# Interface edits in a minibinder against Shufflon protein B

The binder covered a largely β-stranded surface of Shufflon protein B from Enterobacteriaceae, comprising a glycine-rich strand, a strand near the N terminus and a set of aromatic and aliphatic side chains.

Target sequence: MSEPEVFQVPDWHWPTCQSGTWRKVGSGELQIATAQATGWRFPGATATCPTGKRVTGGGGICTSRTGYIWLTRSFPSANNSWSAACDTTEDQNGSITVYAICQ

Starting binder, 65 residues: LKIVEVLVPVRNKRTRRRARLSFVLGVESSVSRRDARDLARFVGRMIDETMGGKYAVEMVTIIIN

Here is the predicted structure of the unmutated complex.
Amino acid sequence: MSEPEVFQVPDWHWPTCQSGTWRKVGSGELQIATAQATGWRFPGATATCPTGKRVTGGGGICTSRTGYIWLTRSFPSANNSWSAACDTTEDQNGSITVYAICQ
Amino acid sequence: LKIVEVLVPVRNKRTRRRARLSFVLGVESSVSRRDARDLARFVGRMIDETMGGKYAVEMVTIIIN
């Protein structure tokens, strides 16, 4: 068993005038597909890669009026898609943005 | 194949509400410090593009298992 390597990158490393580009991660350039949804308590969405591309990763971000919301599901739902959902303990709408990382 | 986790606490610039971006990806080679910095820049752009620049990122945590 090896311990995980952890890198923390503070905000002074990404000035606003330079957008990040992740062109090569060992196996080629990455492309992002997104999907968004708003829903009562349990918003969920599926991001689908362009035709001919496969998902190599994915995730999401949950937001709400209170901020008391978190990602509860995050998984590859097909060879070309990523699905995720949020949960909140508050009676509120929440929003999710799901990312599929494609190549 | 290595699994890379990315955790990014963000804060809405107007309301100051918190959120957290969380995703994973598989990579075939080792991830250097330069690679991690480049990934953090990519994540920053991704958040700006998809969230309309409404969220501030102060730290990106890259975990390589």

In the starting design, binder strand 2 formed backbone hydrogen bonds with target Thr56, Gly58 and Gly60, while strand 4 and its preceding loop paired with target Glu5, Phe7 and Val9. The binder's helix lay against target Trp14, Trp22, Ile32 and Tyr99.

All structures and effects reported here were computed, and none was measured. Each mutant was built on and compared with the baseline, the best design up to that point. Residues belong to the binder unless assigned to the target.

## 1. R18A/S22R/E28M

In this model, R18A/S22R/E28M appeared to leave the binder far worse at binding the target. Ser22 in strand 2 had paired with the backbone of target Gly60, whereas Arg18 and Glu28 only grazed the target. The mutant could not be placed reliably. A long arginine may have crowded the strand pairing, although its effect was not isolated.

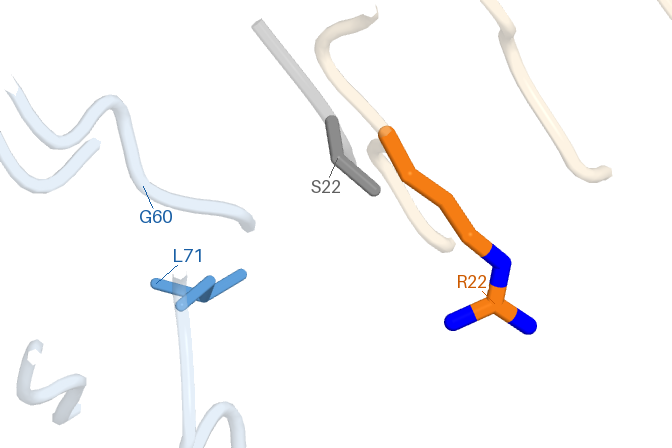
S22R near target Gly60 and Leu71, with the old side chain in gray, the new one in orange and target residues in blue. Throughout, dashed lines are the polar contacts of just the one model drawn; the text follows the consensus of the predictions, so the two can differ.

## 2. F23N/D38L

With F23N/D38L, binding to the target was likely to be much poorer. Phe23 in strand 2 had covered target Gly58, Gly59 and Ile101, and Asp38 in the helix had brushed target Trp22. No dependable binding geometry emerged. Glycines leave a strand's face exposed, and a small polar asparagine was plausibly a poor cover for it.

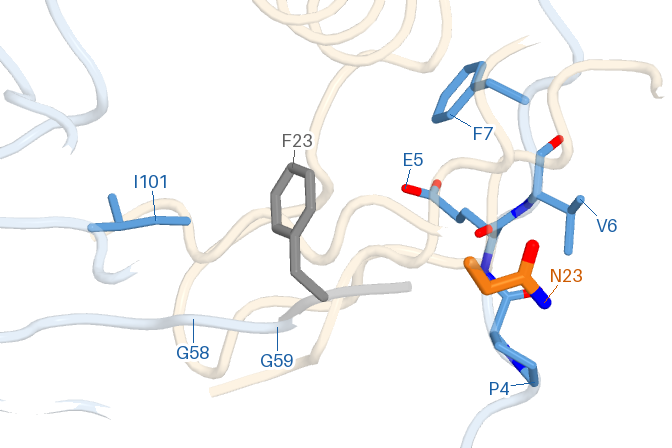
F23N, overlaid on the baseline's pose, with target residues including Gly58, Gly59 and Ile101.

## 3. F23L/R37E

Given F23L/R37E, the mutant was expected to fall short of the baseline in binding the target. Its contacts were uncertain. Leucine kept position 23 hydrophobic but may have covered the target's glycines less fully than a flat ring. Arg37 in the helix had no persistent target contact, though its charge reversal could also have contributed.

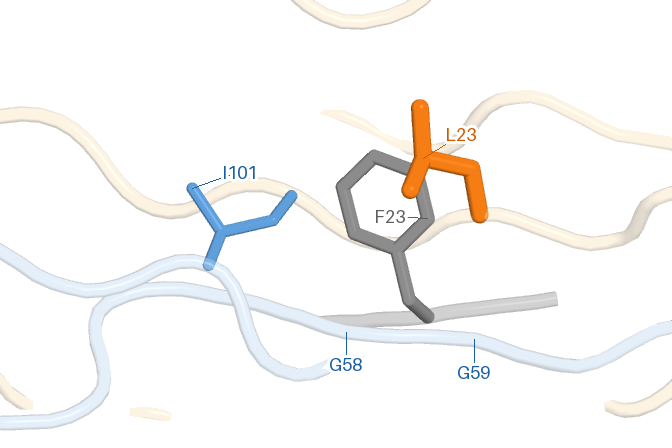
F23L beside target Gly58, Gly59 and Ile101.

## 4. R18M/V24L/R45F

The R18M/V24L/R45F mutant's predicted grip on the target was looser than before. Val24 in strand 2 had paired with target Gly58 and rested on target Trp82, Arg45 in the helix had met target Ser19, and Arg18 was peripheral. Two positive charges gave way to hydrophobic groups, but without a reliable structure the loss could not be traced to one edit.

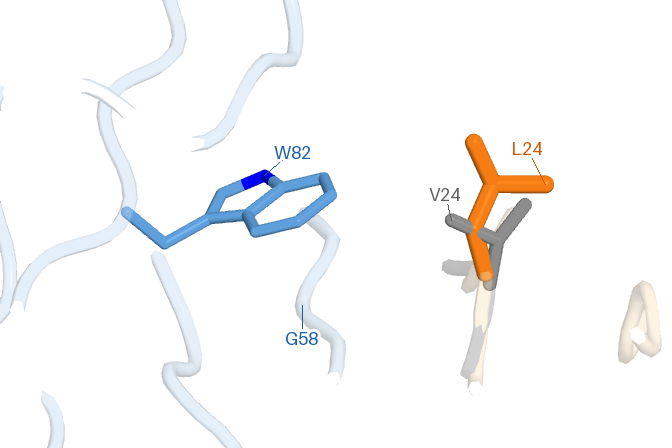
V24L beside target Gly58 and Trp82.

## 5. R37K/D38E/M51R

R37K/D38E/M51R was predicted to render the binder far less potent than the baseline at binding the target. No clear bound arrangement was found. Two of these helix edits conserved charge, whereas the third added one where Met51 had lightly touched target Ile61, Thr63, Thr97 and Tyr99. The cost of partly burying an arginine there was a possible cause.

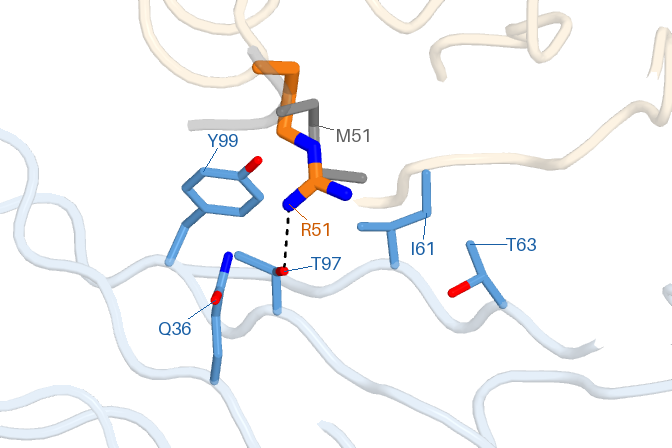
M51R among target Gln36, Ile61, Thr63, Thr97 and Tyr99.

## 6. A19E/R37T

Following A19E/R37T, the modelled complex with the target was less stable. Ala19 in strand 2 had sat against target Ile61, while Arg37 lacked a steady partner. The mutant's placement was unresolved, but a larger, charged glutamate seemed a poor match for that aliphatic neighbour.

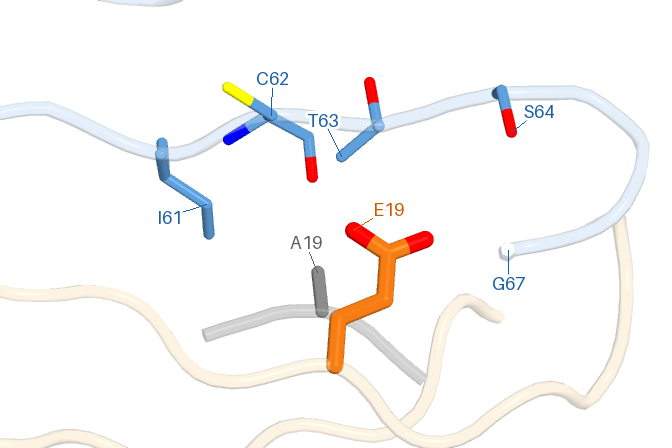
A19E, overlaid on the baseline's pose, with target residues including Ile61, Cys62 and Thr63.

## 7. F42E/Y55P/M59S

In this model, F42E/Y55P/M59S appeared to leave the binder much worse at binding the target. Phe42 in the helix had lain against target Gly20, Thr21, Trp22 and Ile32, Tyr55 against target Thr63, and Met59 along target Gln8 to Pro10. The new contacts could not be assigned. Charge in place of an aromatic ring and a proline within strand 3 were both plausible liabilities.

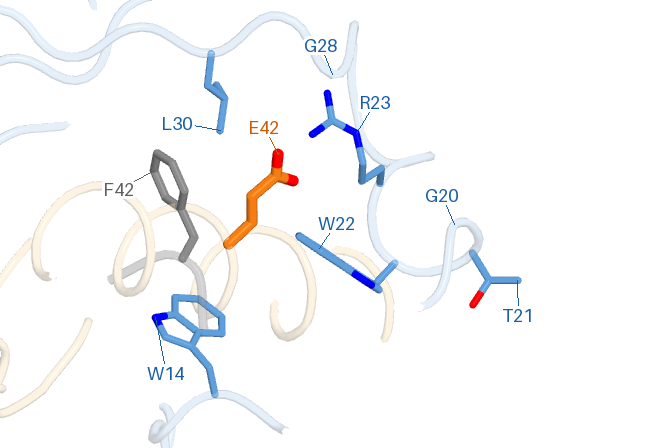
F42E with target residues including Gly20, Thr21 and Trp22.

## 8. R37T/M59S

With R37T/M59S, binding to the target was likely to be far better. Thr37 in the helix only skimmed target Phe7 and Trp12. Ser59, in the loop before strand 4, traded methionine's packing on target Gln8, Val9 and Pro10 for a light touch on the first of these.

The binder also shifted. Arg20 gained hydrogen bonds to the backbone of target Gly67 and Ile69, and Phe42 reached target Leu30, while Arg17, Leu21 and Phe23 each lost some packing. The smaller side chains may have allowed better seating, but neither could be credited alone. Their earlier appearances, in mutants 6 and 7, suggested that the companion edits had caused those losses. R37T/M59S was carried forward as the baseline.

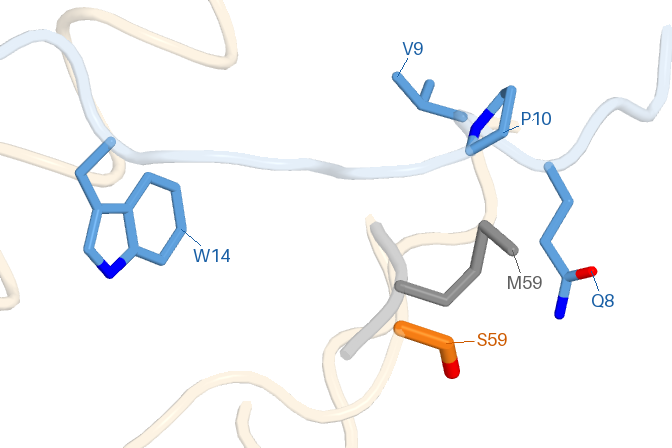
M59S beside target Gln8, Val9, Pro10 and Trp14.

## 9. S22E/R41L

Given S22E/R41L, the mutant was expected to fall far short of the baseline in binding the target. Ser22 had paired with target Gly60, and Arg41 in the helix had leaned on target Trp12 and Pro15. The complex was poorly defined. As in mutant 1, a long charged residue at position 22 may have disturbed the paired strands.

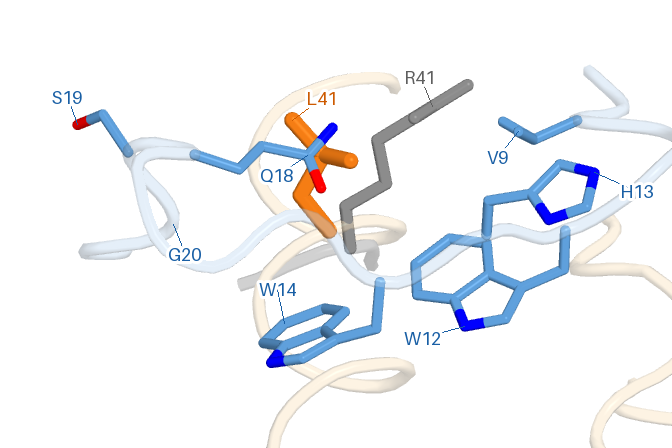
R41L with target residues including Val9, Trp12 and Trp14.

## 10. I47K/D48N

The I47K/D48N mutant's computed grip on the target was much looser than before. In the helix, Ile47 had contacted both Ile32 and Tyr99 of the target, but Lys47 kept only the tyrosine. Asn48 stayed on target Trp14, while Met46 lost target Leu30 and Gln31. This pattern suggested that a charged lysine unsettled the helix's hydrophobic face.

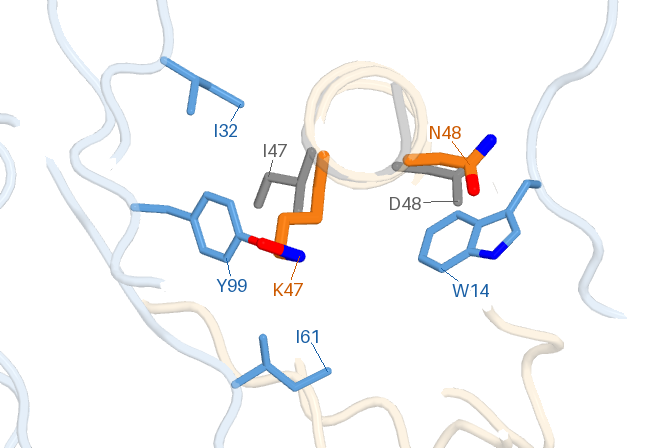
I47K/D48N near target Trp14, Ile32, Ile61 and Tyr99.

## 11. A19T/I62K/I63L

A19T/I62K/I63L was predicted to make the binder much less potent at binding the target. Thr19 retained the contact with target Ile61, but strand 4 came away. Ile62 had paired with target Phe7 and packed against it and target Val9, and Ile63 had rested on target Val6. Neither replacement held a steady contact, and Val60 lost its backbone bond to target Val9. Lysine on this nonpolar patch was the likeliest, though unproven, cause.

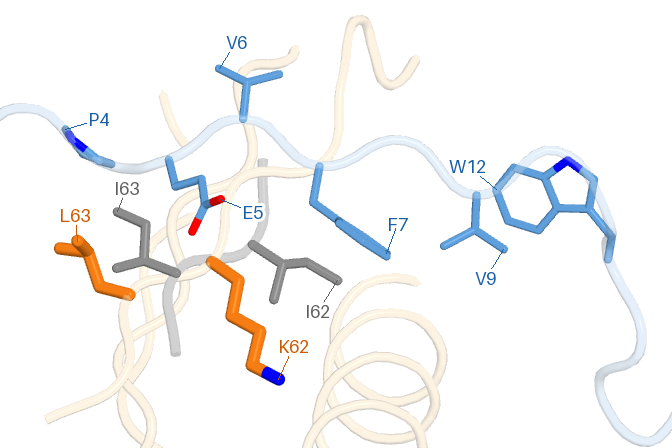
I62K/I63L with target residues including Val6, Phe7 and Val9.

## 12. S22L/V24N/I62F

Following S22L/V24N/I62F, the predicted complex was far less stable. All three positions kept their backbone hydrogen bonds, Leu22 added packing on target Leu71, and Phe62 preserved isoleucine's contacts. However, Asn24 lost target Trp82, and Arg20 lost both bonds to the target backbone. A polar residue at 24 or added bulk at 22 may have altered the seating of strand 2.

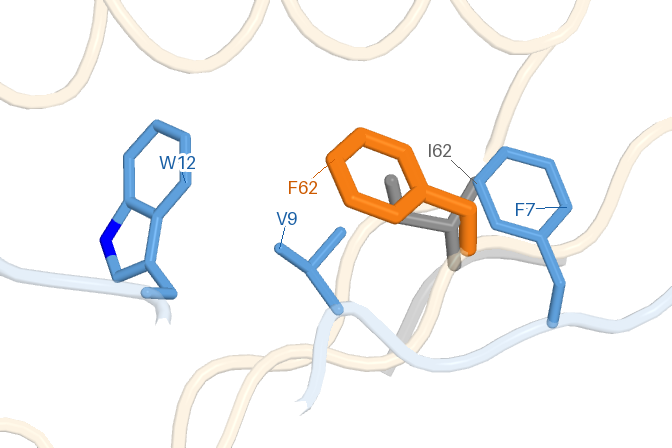
I62F beside target Phe7, Val9 and Trp12.

## 13. R20F/M46V/D48W

In this model, R20F/M46V/D48W appeared to leave the binder no better or worse at binding the target. Phe20 gave up arginine's contacts with target Gly67, Ile69 and Trp70. Val46 kept target Ile32 but not target Leu30 or Gln31, and Trp48 left target Trp14. These losses did not explain the neutral result, which suggested that the contacts were dispensable or were offset elsewhere. The edits were not retained.

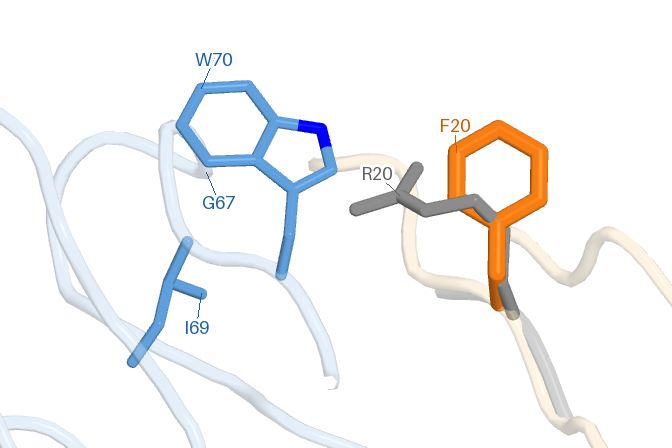
R20F near target Gly67, Ile69 and Trp70.

## 14. F23H/Y55F/I63Y

With F23H/Y55F/I63Y, binding to the target was likely to be far poorer. In the baseline, Phe23 lay loosely over target Gly58, Gly59 and Ile101, Tyr55 met target Ile61, and Ile63 met target Val6. The mutant had no trustworthy placement. A polar ring at 23, the missing hydroxyl at 55 or extra bulk at 63 could each have mattered.

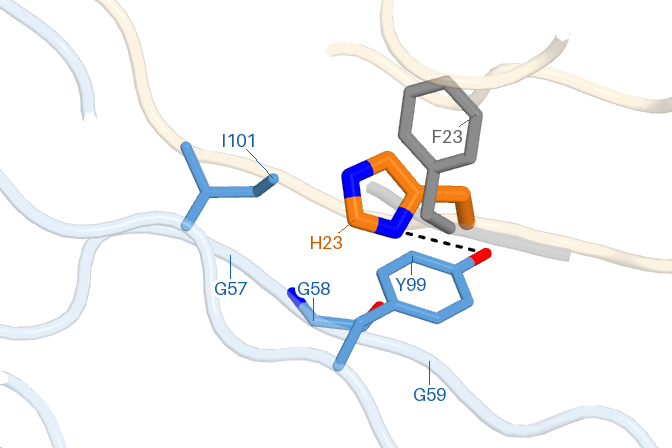
F23H with target residues including Gly58, Gly59 and Ile101.

## 15. R20P/I47M/I62R

Given R20P/I47M/I62R, the mutant was expected to bind far more weakly than the baseline. The edits affected contacts with target Trp70, Ile32 and Phe7, respectively, and left the bound structure uncertain. Proline, lacking a backbone NH, may have distorted strand 2, while Arg62 put a charge where Lys62 had also accompanied a large loss.

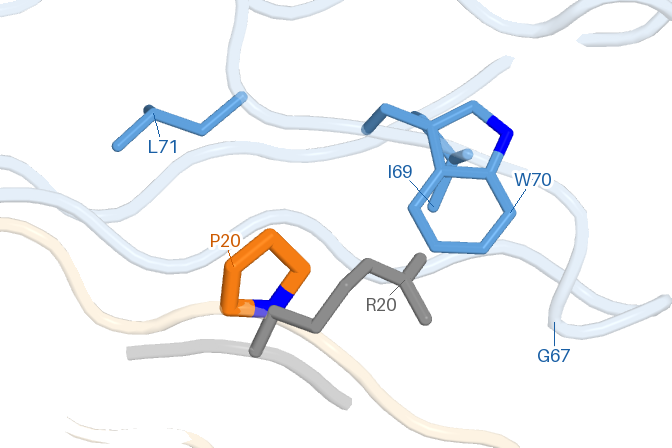
R20P near target Gly67, Ile69, Trp70 and Leu71.

## 16. V24L/R45M

The V24L/R45M mutant's modelled grip on the target was no tighter or looser than before. Leu24 preserved both the pairing with target Gly58 and the packing on target Trp82, consistent with a conservative aliphatic exchange. Met45 still touched target Pro15 but lost the hydrogen bond to it, and swapped target Trp14 for target Trp22. The baseline was kept.

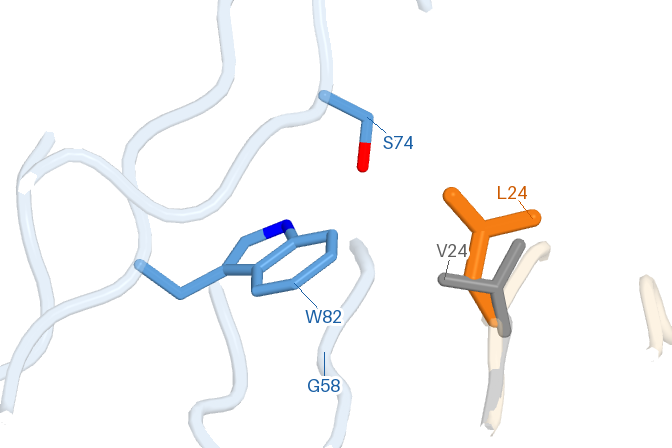
V24L beside target Gly58, Ser74 and Trp82.

## 17. R20E/F23V/L25M

R20E/F23V/L25M was predicted to render the binder less potent than the baseline at binding the target. Along strand 2, Val23 packed against target Gly58, and Met25 kept target Ile101 while adding target Thr56. Glu20 lost arginine's hydrogen bonds, and Val24 and Val43 lost target Trp82 and Ile101, respectively. Since mutant 13 had tolerated removal of Arg20, the negative charge or the altered packing seemed the better explanation.

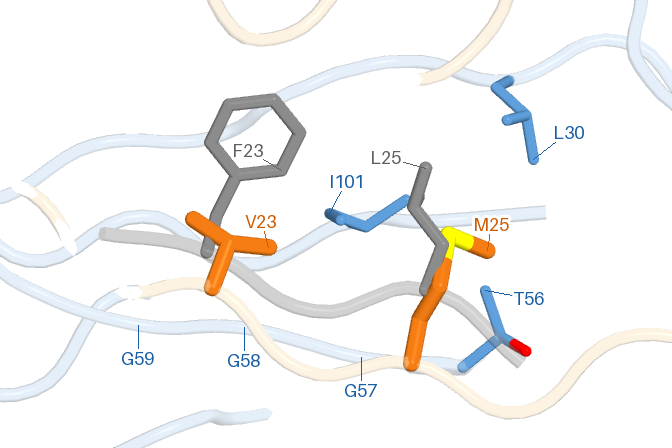
F23V/L25M with target residues including Thr56, Gly58 and Ile101.

## 18. L21I/L39K/Y55E

Following L21I/L39K/Y55E, the computed complex was much less stable. Leu21 and Tyr55 had both contacted target Ile61, with Leu21 also reaching target Tyr99, and Leu39 had grazed target Leu30. No reliable geometry was obtained. Two new charges beside aliphatic target residues may have been costly, as may the altered branching at 21.

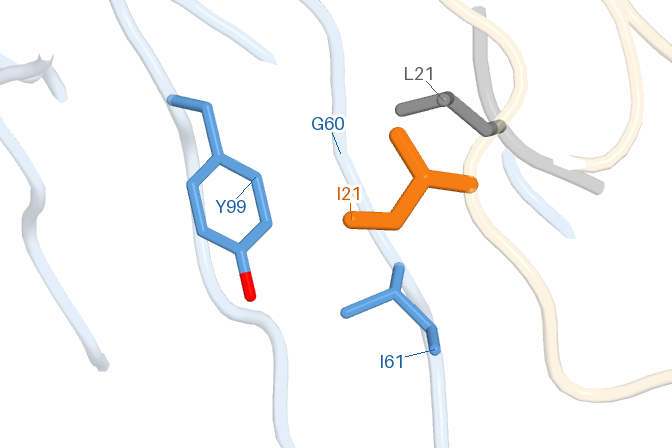
L21I beside target Gly60, Ile61 and Tyr99.

## 19. G26F/R41L/I63T

In this model, G26F/R41L/I63T appeared to leave the binder better at binding the target. Phe26 in strand 2 kept glycine's pairing with target Thr56 and laid its ring against target Pro76 and Trp82. Leu41 packed on target Trp14 and Pro15, where arginine had met target Trp12 and Pro15, and Thr63 stayed on target Val6. Elsewhere, Thr37 gained packing on target Phe7 and Asp48 a hydrogen bond to target Trp14, while Arg20 and Thr50 shed contacts.

Added nonpolar packing was a plausible source of the gain, but no edit was isolated. The presence of R41L here pointed to S22E as the main liability in mutant 9. All three edits were kept.

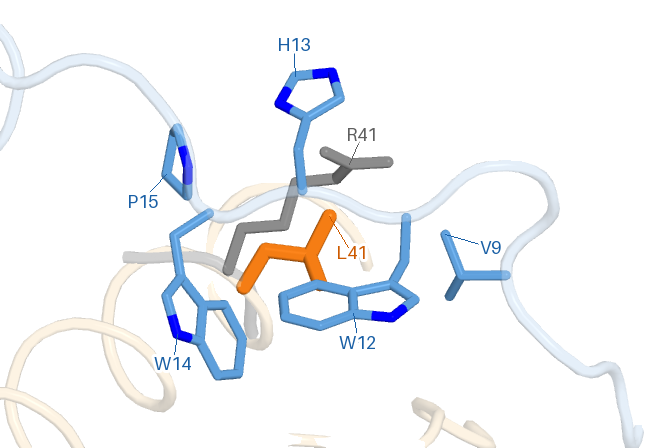
R41L with target residues including Trp12, Trp14 and Pro15.

## The best design and the target's preferences

The best design was mutant 19, which carried G26F/R37T/R41L/M59S/I63T and was predicted to bind far better than the starting design.

Final sequence: LKIVEVLVPVRNKRTRRRARLSFVLFVESSVSRRDATDLALFVGRMIDETMGGKYAVESVTITIN

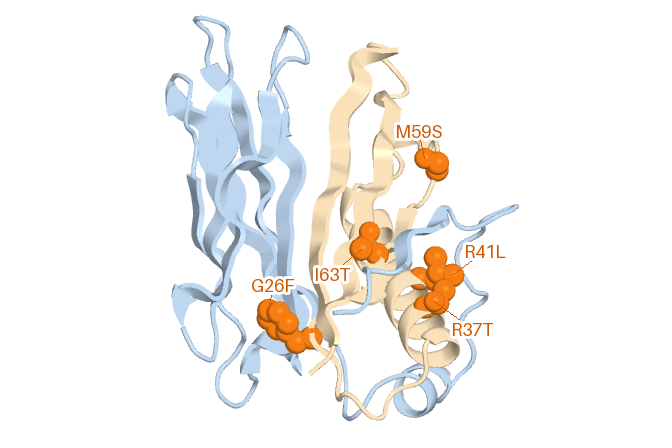
The final complex, with the target in pale blue, the binder in pale orange and the side chains that differ from the start as orange spheres.

The predictions favored a binder that paired with two target strands: Ser22, Val24 and Phe26 with target Gly60, Gly58 and Thr56, and Val60, Ile62 and Ile64 with target Val9, Phe7 and Glu5. Because every mutant combined edits, the side-chain preferences around this framework remained inferences.

Those preferences were mostly hydrophobic. The favored strand residues included phenylalanine at 23 over the target's glycines, valine or leucine at 24 and phenylalanine at 26 against target Trp82, and isoleucine at 62 against target Phe7 and Val9. In the helix, Leu41 and Phe42 covered the region around target Pro15, while Ile47 and Met51 joined Leu21 on the patch formed by target Ile32, Ile61 and Tyr99. Small polar residues suited positions 22, 37 and 59, whereas positions 20, 45, 46 and 48 tolerated some nonpolar replacements.

The predictions favored avoiding larger side chains at 22, polar ones at 23 and 24, proline within the strands, and charges at positions facing nonpolar target surface, notably 19, 42, 47, 51 and 62.